The target is a Fido domain-containing protein from Candidatus Uhrbacteria, possibly a single domain of a longer chain. The site is a mostly helical surface with a few loops, and the binder is a nanobody.

Target sequence: MIRYLDLEFVRLTIIPVIRNIFEQYHEPVPQYEDDIDGLRKLEGCLERVKFQYYSTLVSKAAALFISINLGHYFSNGNKRLALGVLVTFLVENHVHFLNLSSESYQQLITDLFPYYMVLHEQQLTGLDYGYYHLAVAVADSKRAGMLHETLKQRVEAFILATTDAERANSH

Starting nanobody: QVQLQESGGGLVQAGGSLRLSCKASGITRNPHLWTWYRQAPGKERELVALILLAFLKSTVDSVKGRFTISRDNVQNTVYLEMNNLKPEDTAVYYCNAQESLYDGGYWGQGTQVTVSS

Modelled complex:
């Protein structure tokens, strides 16, 4: 049985983490709690992935990530929120991340998002490197002209290649 | 079986620094959700820091700017770098690797940090 995140959980656990990151880097702190329309959109996304249209755990995870990353729910902090929700949703469903090298992640990003210039983050390795660049590549997909259904398939492929999600779809 | 081993605690003067480590063994996949908790005598256990990814991490307000959480995915180790320590930071510090934020996960044995005036 898939464990879903609700708005209250995201507001109490994930959003404080994201706000703290912006404060640490002296960036404008996202005003999540004061943006009622943004919160409604986020809740709608969290509820929408429960429907049978999203038939697998990975399809649901990709839908969450893409919708929050690209949906402009908030004025800023959408990429980091999308990552926080994605990672938490996978972890809550007993998904484990494979121990892949930065080079393996780089190759995977290049293969799946060919419009995206491969960037070297000297302070990020492995998992951190891969998911950071996934978030940026997805954010750039509209400018690159990638169709939504293609983007969804590519994000699903990324999740499948970097996790044990296929084996974790039941307890 | 997963086991967590904490190290790096000890006695330090106020204003000093310590670096706590928590190494996971007996795992087949990287733990990717780590927390540090602390418990002072007569107090409830409290969250100190958490890390999901290197850029998705947080510390509680009382230690913000002084404590930094980080992780090493190759060695399955999480760190808590504690600077400008104060007597109120005196506690047993526990590492936790969680499979879910709702569940208890795996705990280390704790390491004592004592900050003297």
């Amino acid at each position: 049985m898939i464990r879903y995140l609700d708005l209250e959980f995201v507001r109490l656990t994930i959003i404080p983490v994201i706000r703290n990151i912006f404060e640490q880097y002296h960036e404008p702190v996202p005003q999540y709690e004061d943006d009622i329309d943004g919160l409604r959109k986020l809740e709608g996304c969290l509820e929408r992935v429960k429907f049978q249209y999203y038939s697998t755990l990975v399809s649901k995870a990709a839908a969450l990530f893409i919708s929050i990353n690209l949906g402009h729910y908030f004025s800023n902090g959408n990429k980091r929120l999308a990552l926080g929700v994605l990672v938490t949703f996978l972890v809550e469903n007993h998904v484990h991340f494979l121990n892949l090298s930065s080079e393996s992640y780089q190759q995977l990003i290049t293969d799946l998002f060919p419009y995206y210039m491969v960037l070297h983050e000297q302070q990020l390795t492995g998992l951190d490197y891969g998911y950071y660049h996934l978030a940026v590549a997805v954010a750039d997909s509209k400018r690159a002209g990638m169709l939504h259904e293609t983007l969804k398939q590519r994000v699903e492929a990324f999740i499948l290649a970097t996790t044990d999600a296929e084996r974790a779809n039941s307890h | 079986q997963v086991q967590l081993q904490e190290s790096g605690g000890g006695l330090v003067q106020a204003g000093g620094s310590l670096r706590l480590s928590c190494k996971a063994s007996g795992i087949t996949r990287n733990p990717h959700l780590w927390t540090w908790y602390r418990q002072a005598p007569g107090k409830e256990r409290e969250l100190v820091a958490l890390i999901l990814l290197a850029f998705l991490k947080s510390t509680v307000d009382s230690v913000k700017g002084r404590f930094t959480i980080s992780r090493d995915n190759v060695q399955n180790t999480v760190y808590l770098e504690m600077n400008n320590l104060k007597p109120e930071d005196t506690a047993v510090y526990y590492c936790n690797a969680q499979e879910s934020l709702y569940d208890g996960g795996y705990w280390g044995q704790g390491t004592q940090v004592t900050v003297s005036s």

The structures here are models, and every effect on binding is predicted from them, not measured. Numbering is sequential along each chain, with no antibody scheme applied. Each round mutates the reference, the best design so far.

## Round 1: A54D, S58K, Y102G

In the starting binder, A54 lies against target D128 and makes a backbone hydrogen bond to it, S58 touches target N20, and Y102 rests on target R3 and F9. Predicted binding is reduced, and the start remains the reference. No reliable pose emerges, though an aspartate beside D128 could be repelled.

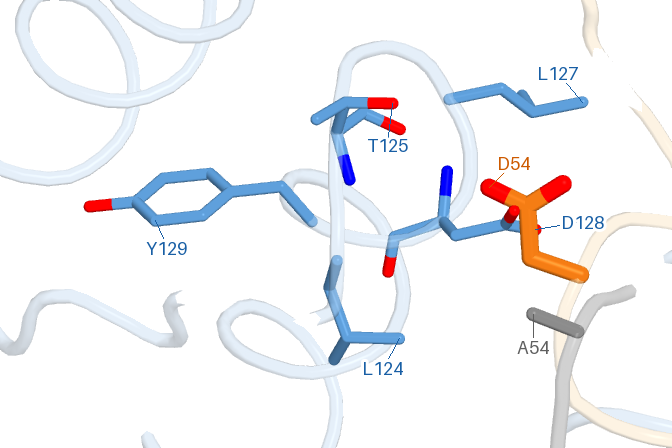
A54D overlaid on the earlier pose near target L127 and D128, with the old side chain gray, the new one orange and target residues blue. Throughout, dashed lines are the polar contacts of just the one model drawn; the text follows the consensus of the predictions, so the two can differ.

## Round 2: S58Y

The small serine against target N20 becomes a tyrosine. This is expected to hurt and is dropped. The model cannot place the variant confidently; the ring may simply be too bulky here.

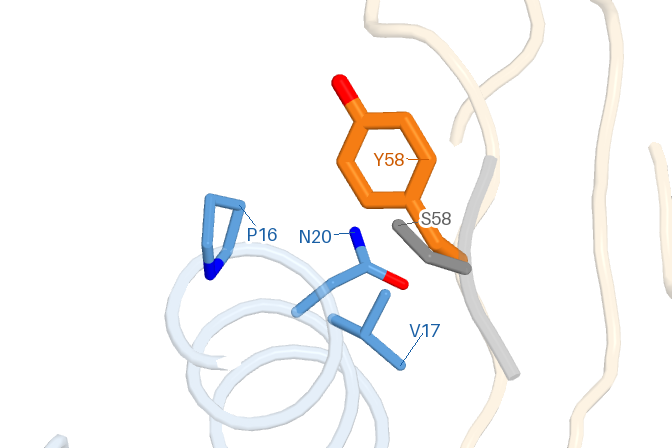
S58Y with target P16, V17 and N20.

## Round 3: N30L, L56R, S100W

Binder N30 grazes target F97 and N99, L56 sits among target I21, R80 and L83, and S100 hydrogen-bonds to target R3 and E92. The combination is computed to be unfavorable and is discarded. Its pose is uncertain, but arginine seems ill suited to a greasy patch beside another arginine.

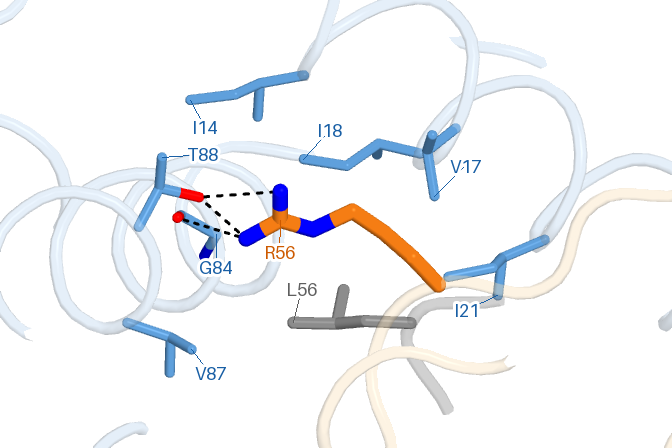
L56R with target V17, I18, I21 and V87.

## Round 4: H32N, A54Q, S58N

Amides replace H32, which touches target V91 and F97, A54 on target D128, and S58 on target N20. The variant is expected to be a weaker binder, so the reference stands. With no dependable pose, the cause stays open.

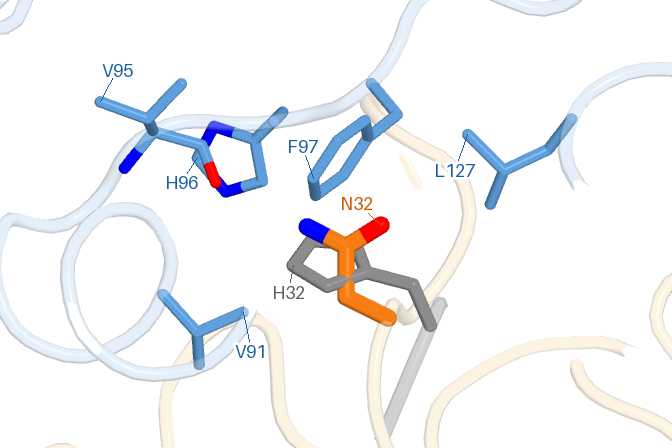
H32N overlaid on the earlier pose near target V91, H96 and F97.

## Round 5: H32F, L56M, L101F

Binder H32 meets target V91 and F97, and L56 meets target I21, R80 and L83. L101 touches target F9 and makes a backbone hydrogen bond to target E92. Predicted binding is improved, and this becomes the reference.

F32 now covers target V87 and V91, while M56 keeps the leucine's partners. F101 retains its contacts and reaches target T13 and T88, although binder L53 loosens from target L127. Fuller coverage of nonpolar surface is a plausible reason, but no single mutation can take the credit.

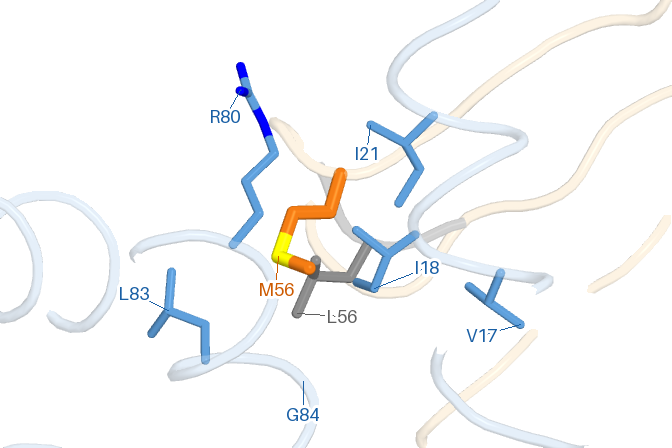
L56M with target I21, R80 and L83.

## Round 6: L53F

In the new reference, L53 only brushes target L127 and D128. Phenylalanine here is predicted to weaken binding greatly and is not kept. There is no trustworthy pose to explain why.

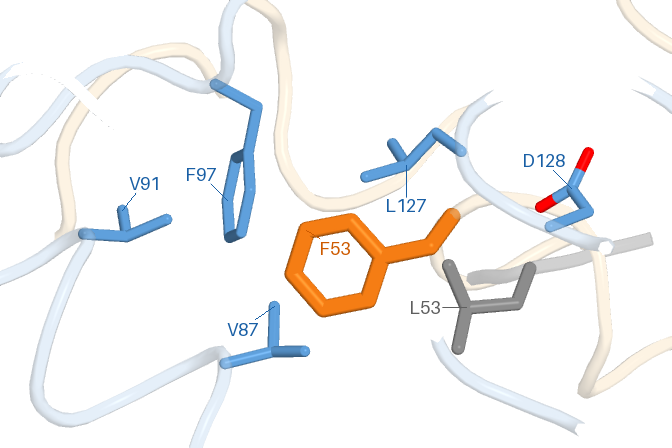
L53F overlaid on the earlier pose near target V87, L127 and D128.

## Round 7: L50F, A54N, S58N

Binder L50 and S58 both touch target N20, S58 also makes a backbone hydrogen bond to target Q24, and A54 sits on target D128. These mutations are expected to hurt badly and are dropped. All three add bulk, which might crowd CDR2, but the geometry is unresolved.

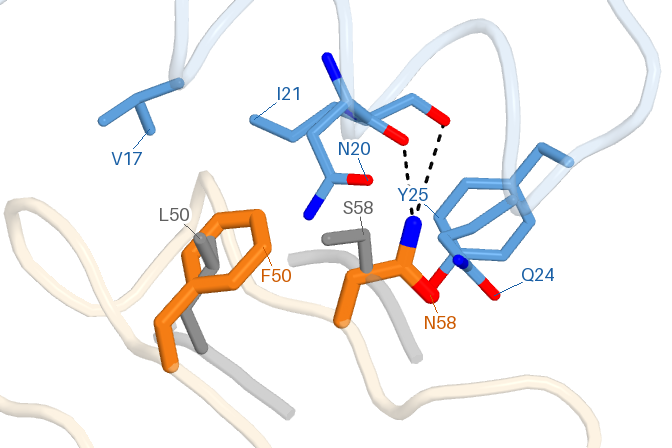
S58N and L50F with target V17, N20, I21 and Q24.

## Round 8: L33H, S58Y, F101M

Binder L33 skims target V17, S58 contacts target N20 and Q24, and F101 lies across target F9, T13 and T88. Predicted binding is sharply reduced, and the reference holds. No clear pose results. The tyrosine was already unfavorable alone in the starting design, and losing the ring at 101 may add to the cost.

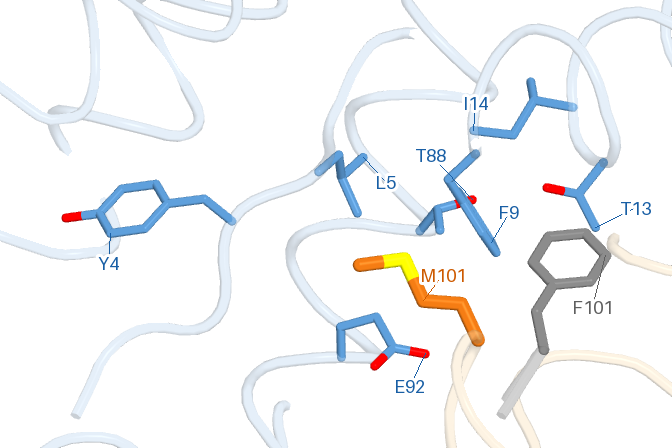
F101M with target F9, T13, T88 and E92.

## Round 9: S58L

Leucine replaces the serine that contacts target N20 and Q24. The mutation is computed to be unfavorable, so serine stays.

L58 still touches N20, but the backbone hydrogen bond to Q24 is gone, as is the bond from binder K64 to the backbone of target E23. Binder M56 trades target R80 for G84, and binder L53 regains target L127. The extra packing apparently fails to repay the lost polar contacts.

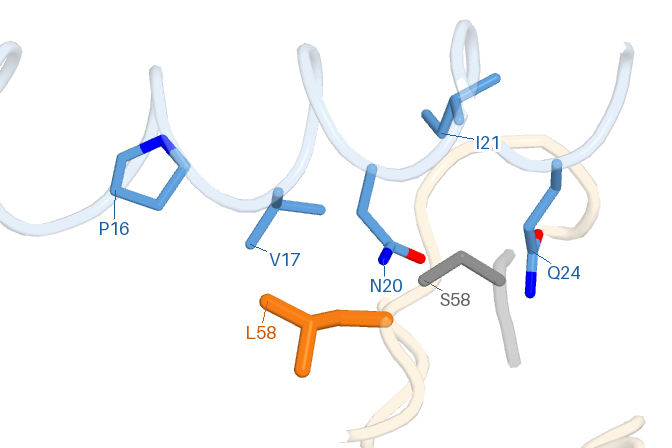
S58L with target V17, N20 and Q24.

## Round 10: A54S

A hydroxyl is added to the alanine lying against target D128. This variant is expected to be a weaker binder and is set aside. Serine could in principle bond to the carboxylate, but the pose is too uncertain to explain the loss.

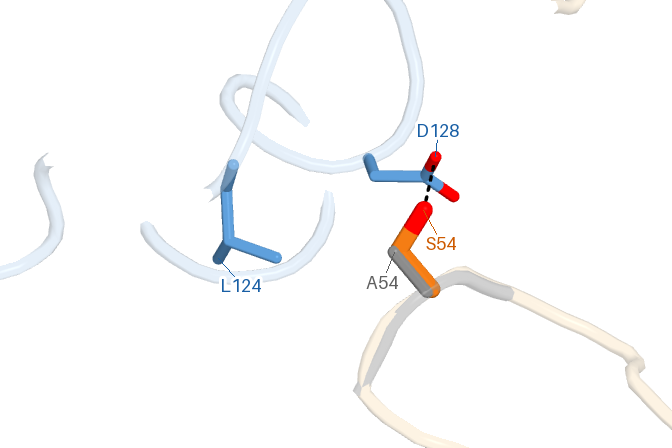
A54S with target L124 and D128.

## Round 11: N30K, L33V, F101Y

Binder N30 has no steady partner, L33 lightly touches target V17, and F101 rests on target F9, T13 and T88. The set is predicted to weaken binding considerably and is discarded. Burying the tyrosine hydroxyl could be costly, though without a settled pose that is a guess.

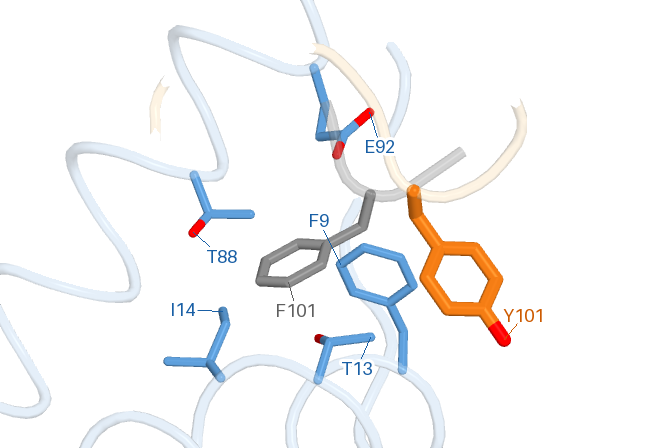
F101Y overlaid on the earlier pose near target F9, T13 and T88.

## Round 12: L33Q, F55K, S100F

Binder F55 nestles among target L83, L124, D128 and Y132, whereas L33 just reaches target V17 and S100 grazes target V91 and E92. Predicted binding is greatly reduced, leaving the reference in place. The complex is poorly defined, but a charge in that largely hydrophobic pocket is the natural suspect.

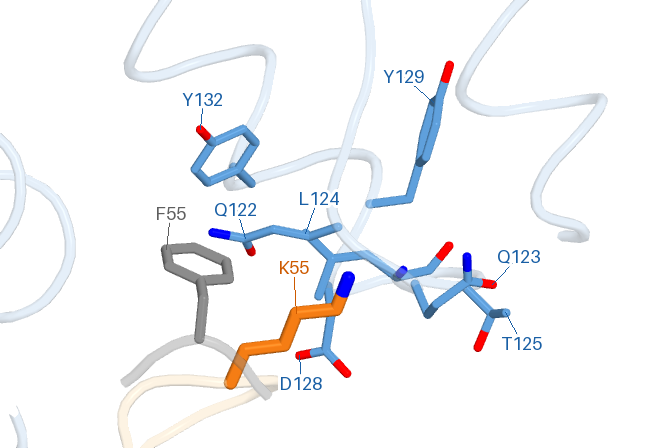
F55K overlaid on the earlier pose near target L124, D128 and Y132.

## Round 13: R29F, L53F, A54S

Binder R29 hydrogen-bonds to target H94 and leans on H96, L53 brushes target L127 and D128, and A54 sits on D128. Together the mutations are expected to help, and all three enter the reference.

F29 stays on H96, and F53 spreads over target V87, L127, D128 and Y131. S54 keeps the backbone bond to D128 and adds one through its side chain. L53F and A54S were each unfavorable alone, so context matters. They may support each other or depend on F29; these variants cannot separate the possibilities.

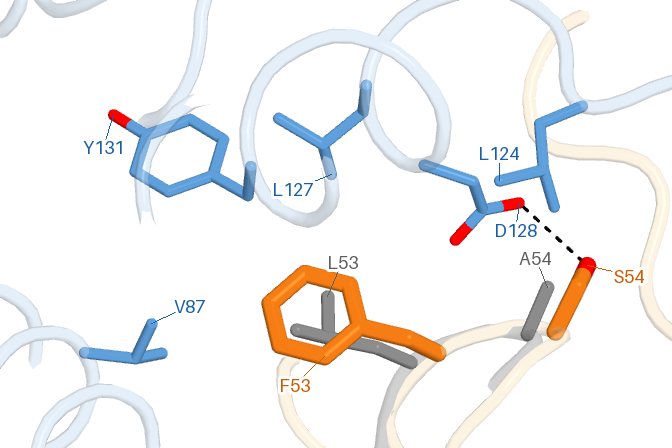
L53F and A54S with target V87, L127, D128 and Y131.

## Round 14: F29N, F32H, M56Q

Binder F29 rests on target H96, F32 on target V87 and V91, and M56 on target I21, R80 and L83. Their replacement is computed to be strongly unfavorable and is not adopted. No firm pose emerges, but making three hydrophobic side chains polar probably removes useful burial.

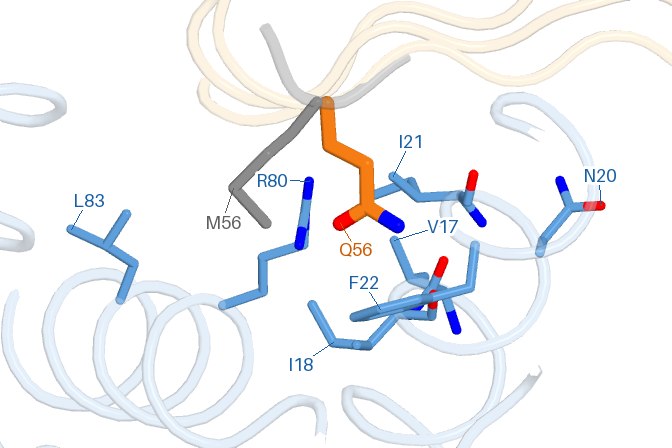
M56Q overlaid on the earlier pose near target I21, R80 and L83.

## Round 15: F29H, M56V, F101T

This round changes F29 on target H96, M56 in the patch around target I21, and F101 on target F9, T13 and T88. The result is expected to be a much weaker binder and is dropped. The smaller side chains may fall short of their partners, although their placement is uncertain.

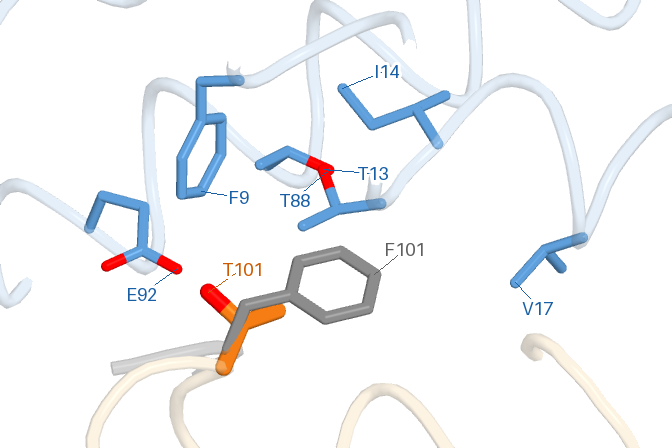
F101T overlaid on the earlier pose near target F9, T13 and T88.

## Round 16: F29N

Only the ring against target H96 is replaced. Predicted binding is steeply reduced, so F29 stays. Even without a reliable pose, this isolates position 29 as important in this background, perhaps because asparagine offers the histidine less surface than phenylalanine or the original arginine.

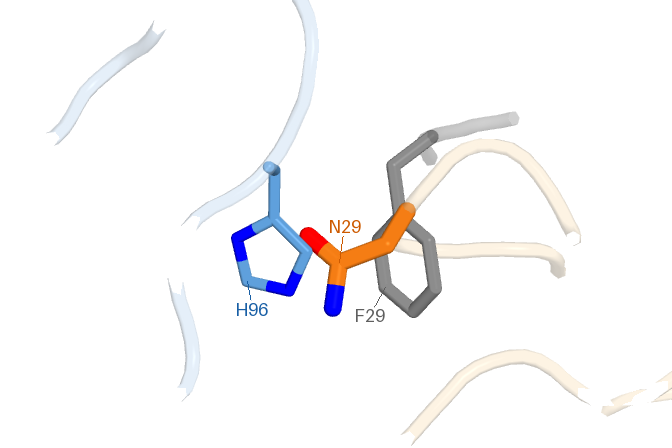
F29N overlaid on the earlier pose near target H96.

## Round 17: L50E, F53L, S58V

Binder L50 skims target V17, N20 and I21, F53 covers target V87, L127, D128 and Y131, and S58 touches target N20. The trio is expected to hurt substantially and is rejected. The model offers no convincing pose; either the lost ring or a charge near nonpolar residues could contribute.

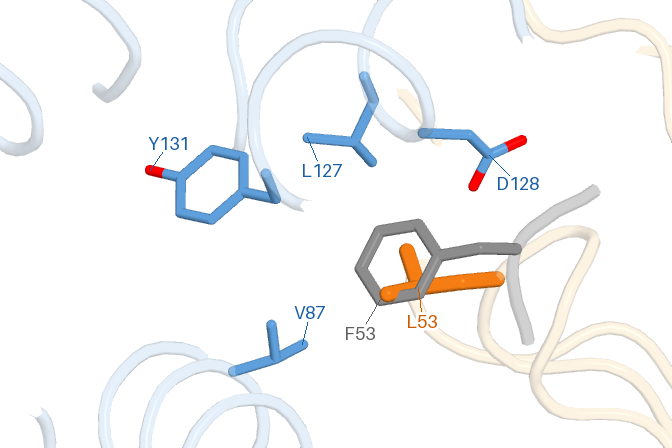
F53L with target V87, L127, D128 and Y131.

## Round 18: Y102R

Binder Y102 lies against target R3, F9 and E92. Arginine here is predicted to strengthen binding greatly and is carried into the reference.

R102 keeps those partners, forms a salt bridge and a backbone hydrogen bond with target E92, and hydrogen-bonds to the backbone of target Y4. Binder D103 gains a salt bridge to target R3, and binder K64 a hydrogen bond to target H26. This network presumably outweighs the repulsion between R102 and target R3.

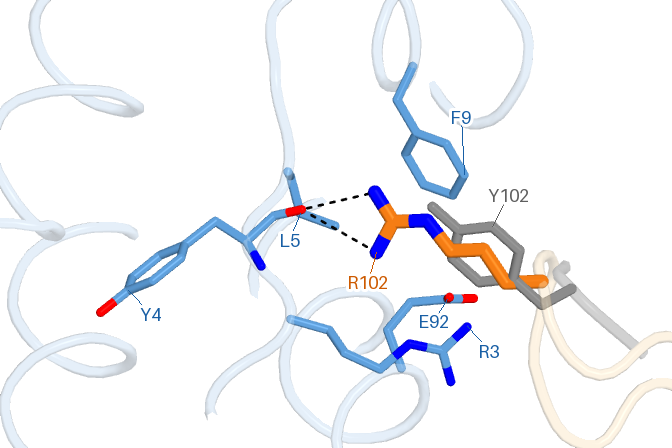
Y102R with target R3, Y4, F9 and E92.

## What the target wants

The best design carries R29F, H32F, L53F, A54S, L56M, L101F and Y102R. Its interface is confidently modeled, and it is expected to be a much stronger binder than the start.

Final nanobody: QVQLQESGGGLVQAGGSLRLSCKASGITFNPFLWTWYRQAPGKERELVALILFSFMKSTVDSVKGRFTISRDNVQNTVYLEMNNLKPEDTAVYYCNAQESFRDGGYWGQGTQVTVSS

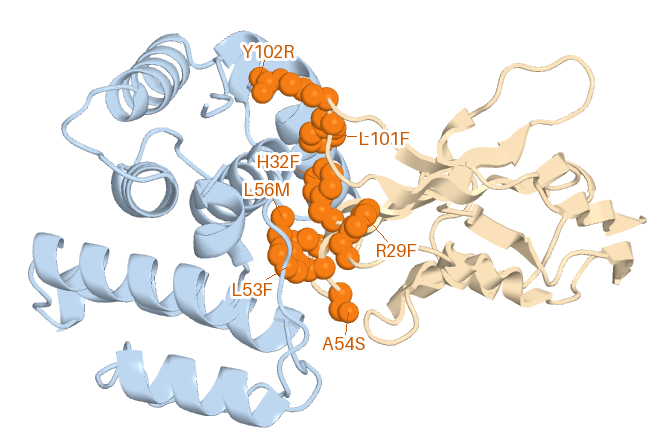
The whole final complex, with the target pale blue, the binder pale orange and side chains that differ from the start as orange spheres.

The predictions favor a broad hydrophobic face. In CDR1, F29 lies on target H96 and F32 on target V91. In CDR2, F53 and F55 cover the surface around target L83, V87, Y131 and Y132, with M56 beside target I21. In CDR3, F101 spans target F9, T13 and T88. Most of these preferences rest on combined mutations, and F53 and S54 are favored only together and alongside F29.

Polar contacts complete the interface: small serines at 54 and 58 for target D128 and N20, arginine at 102 for target E92, and aspartate at 103 for target R3. Y102R is the only mutation predicted to help on its own. The predictions argue against bulk at binder position 58, asparagine at 29 and, less directly, polar or charged side chains at 55, 56 and 101.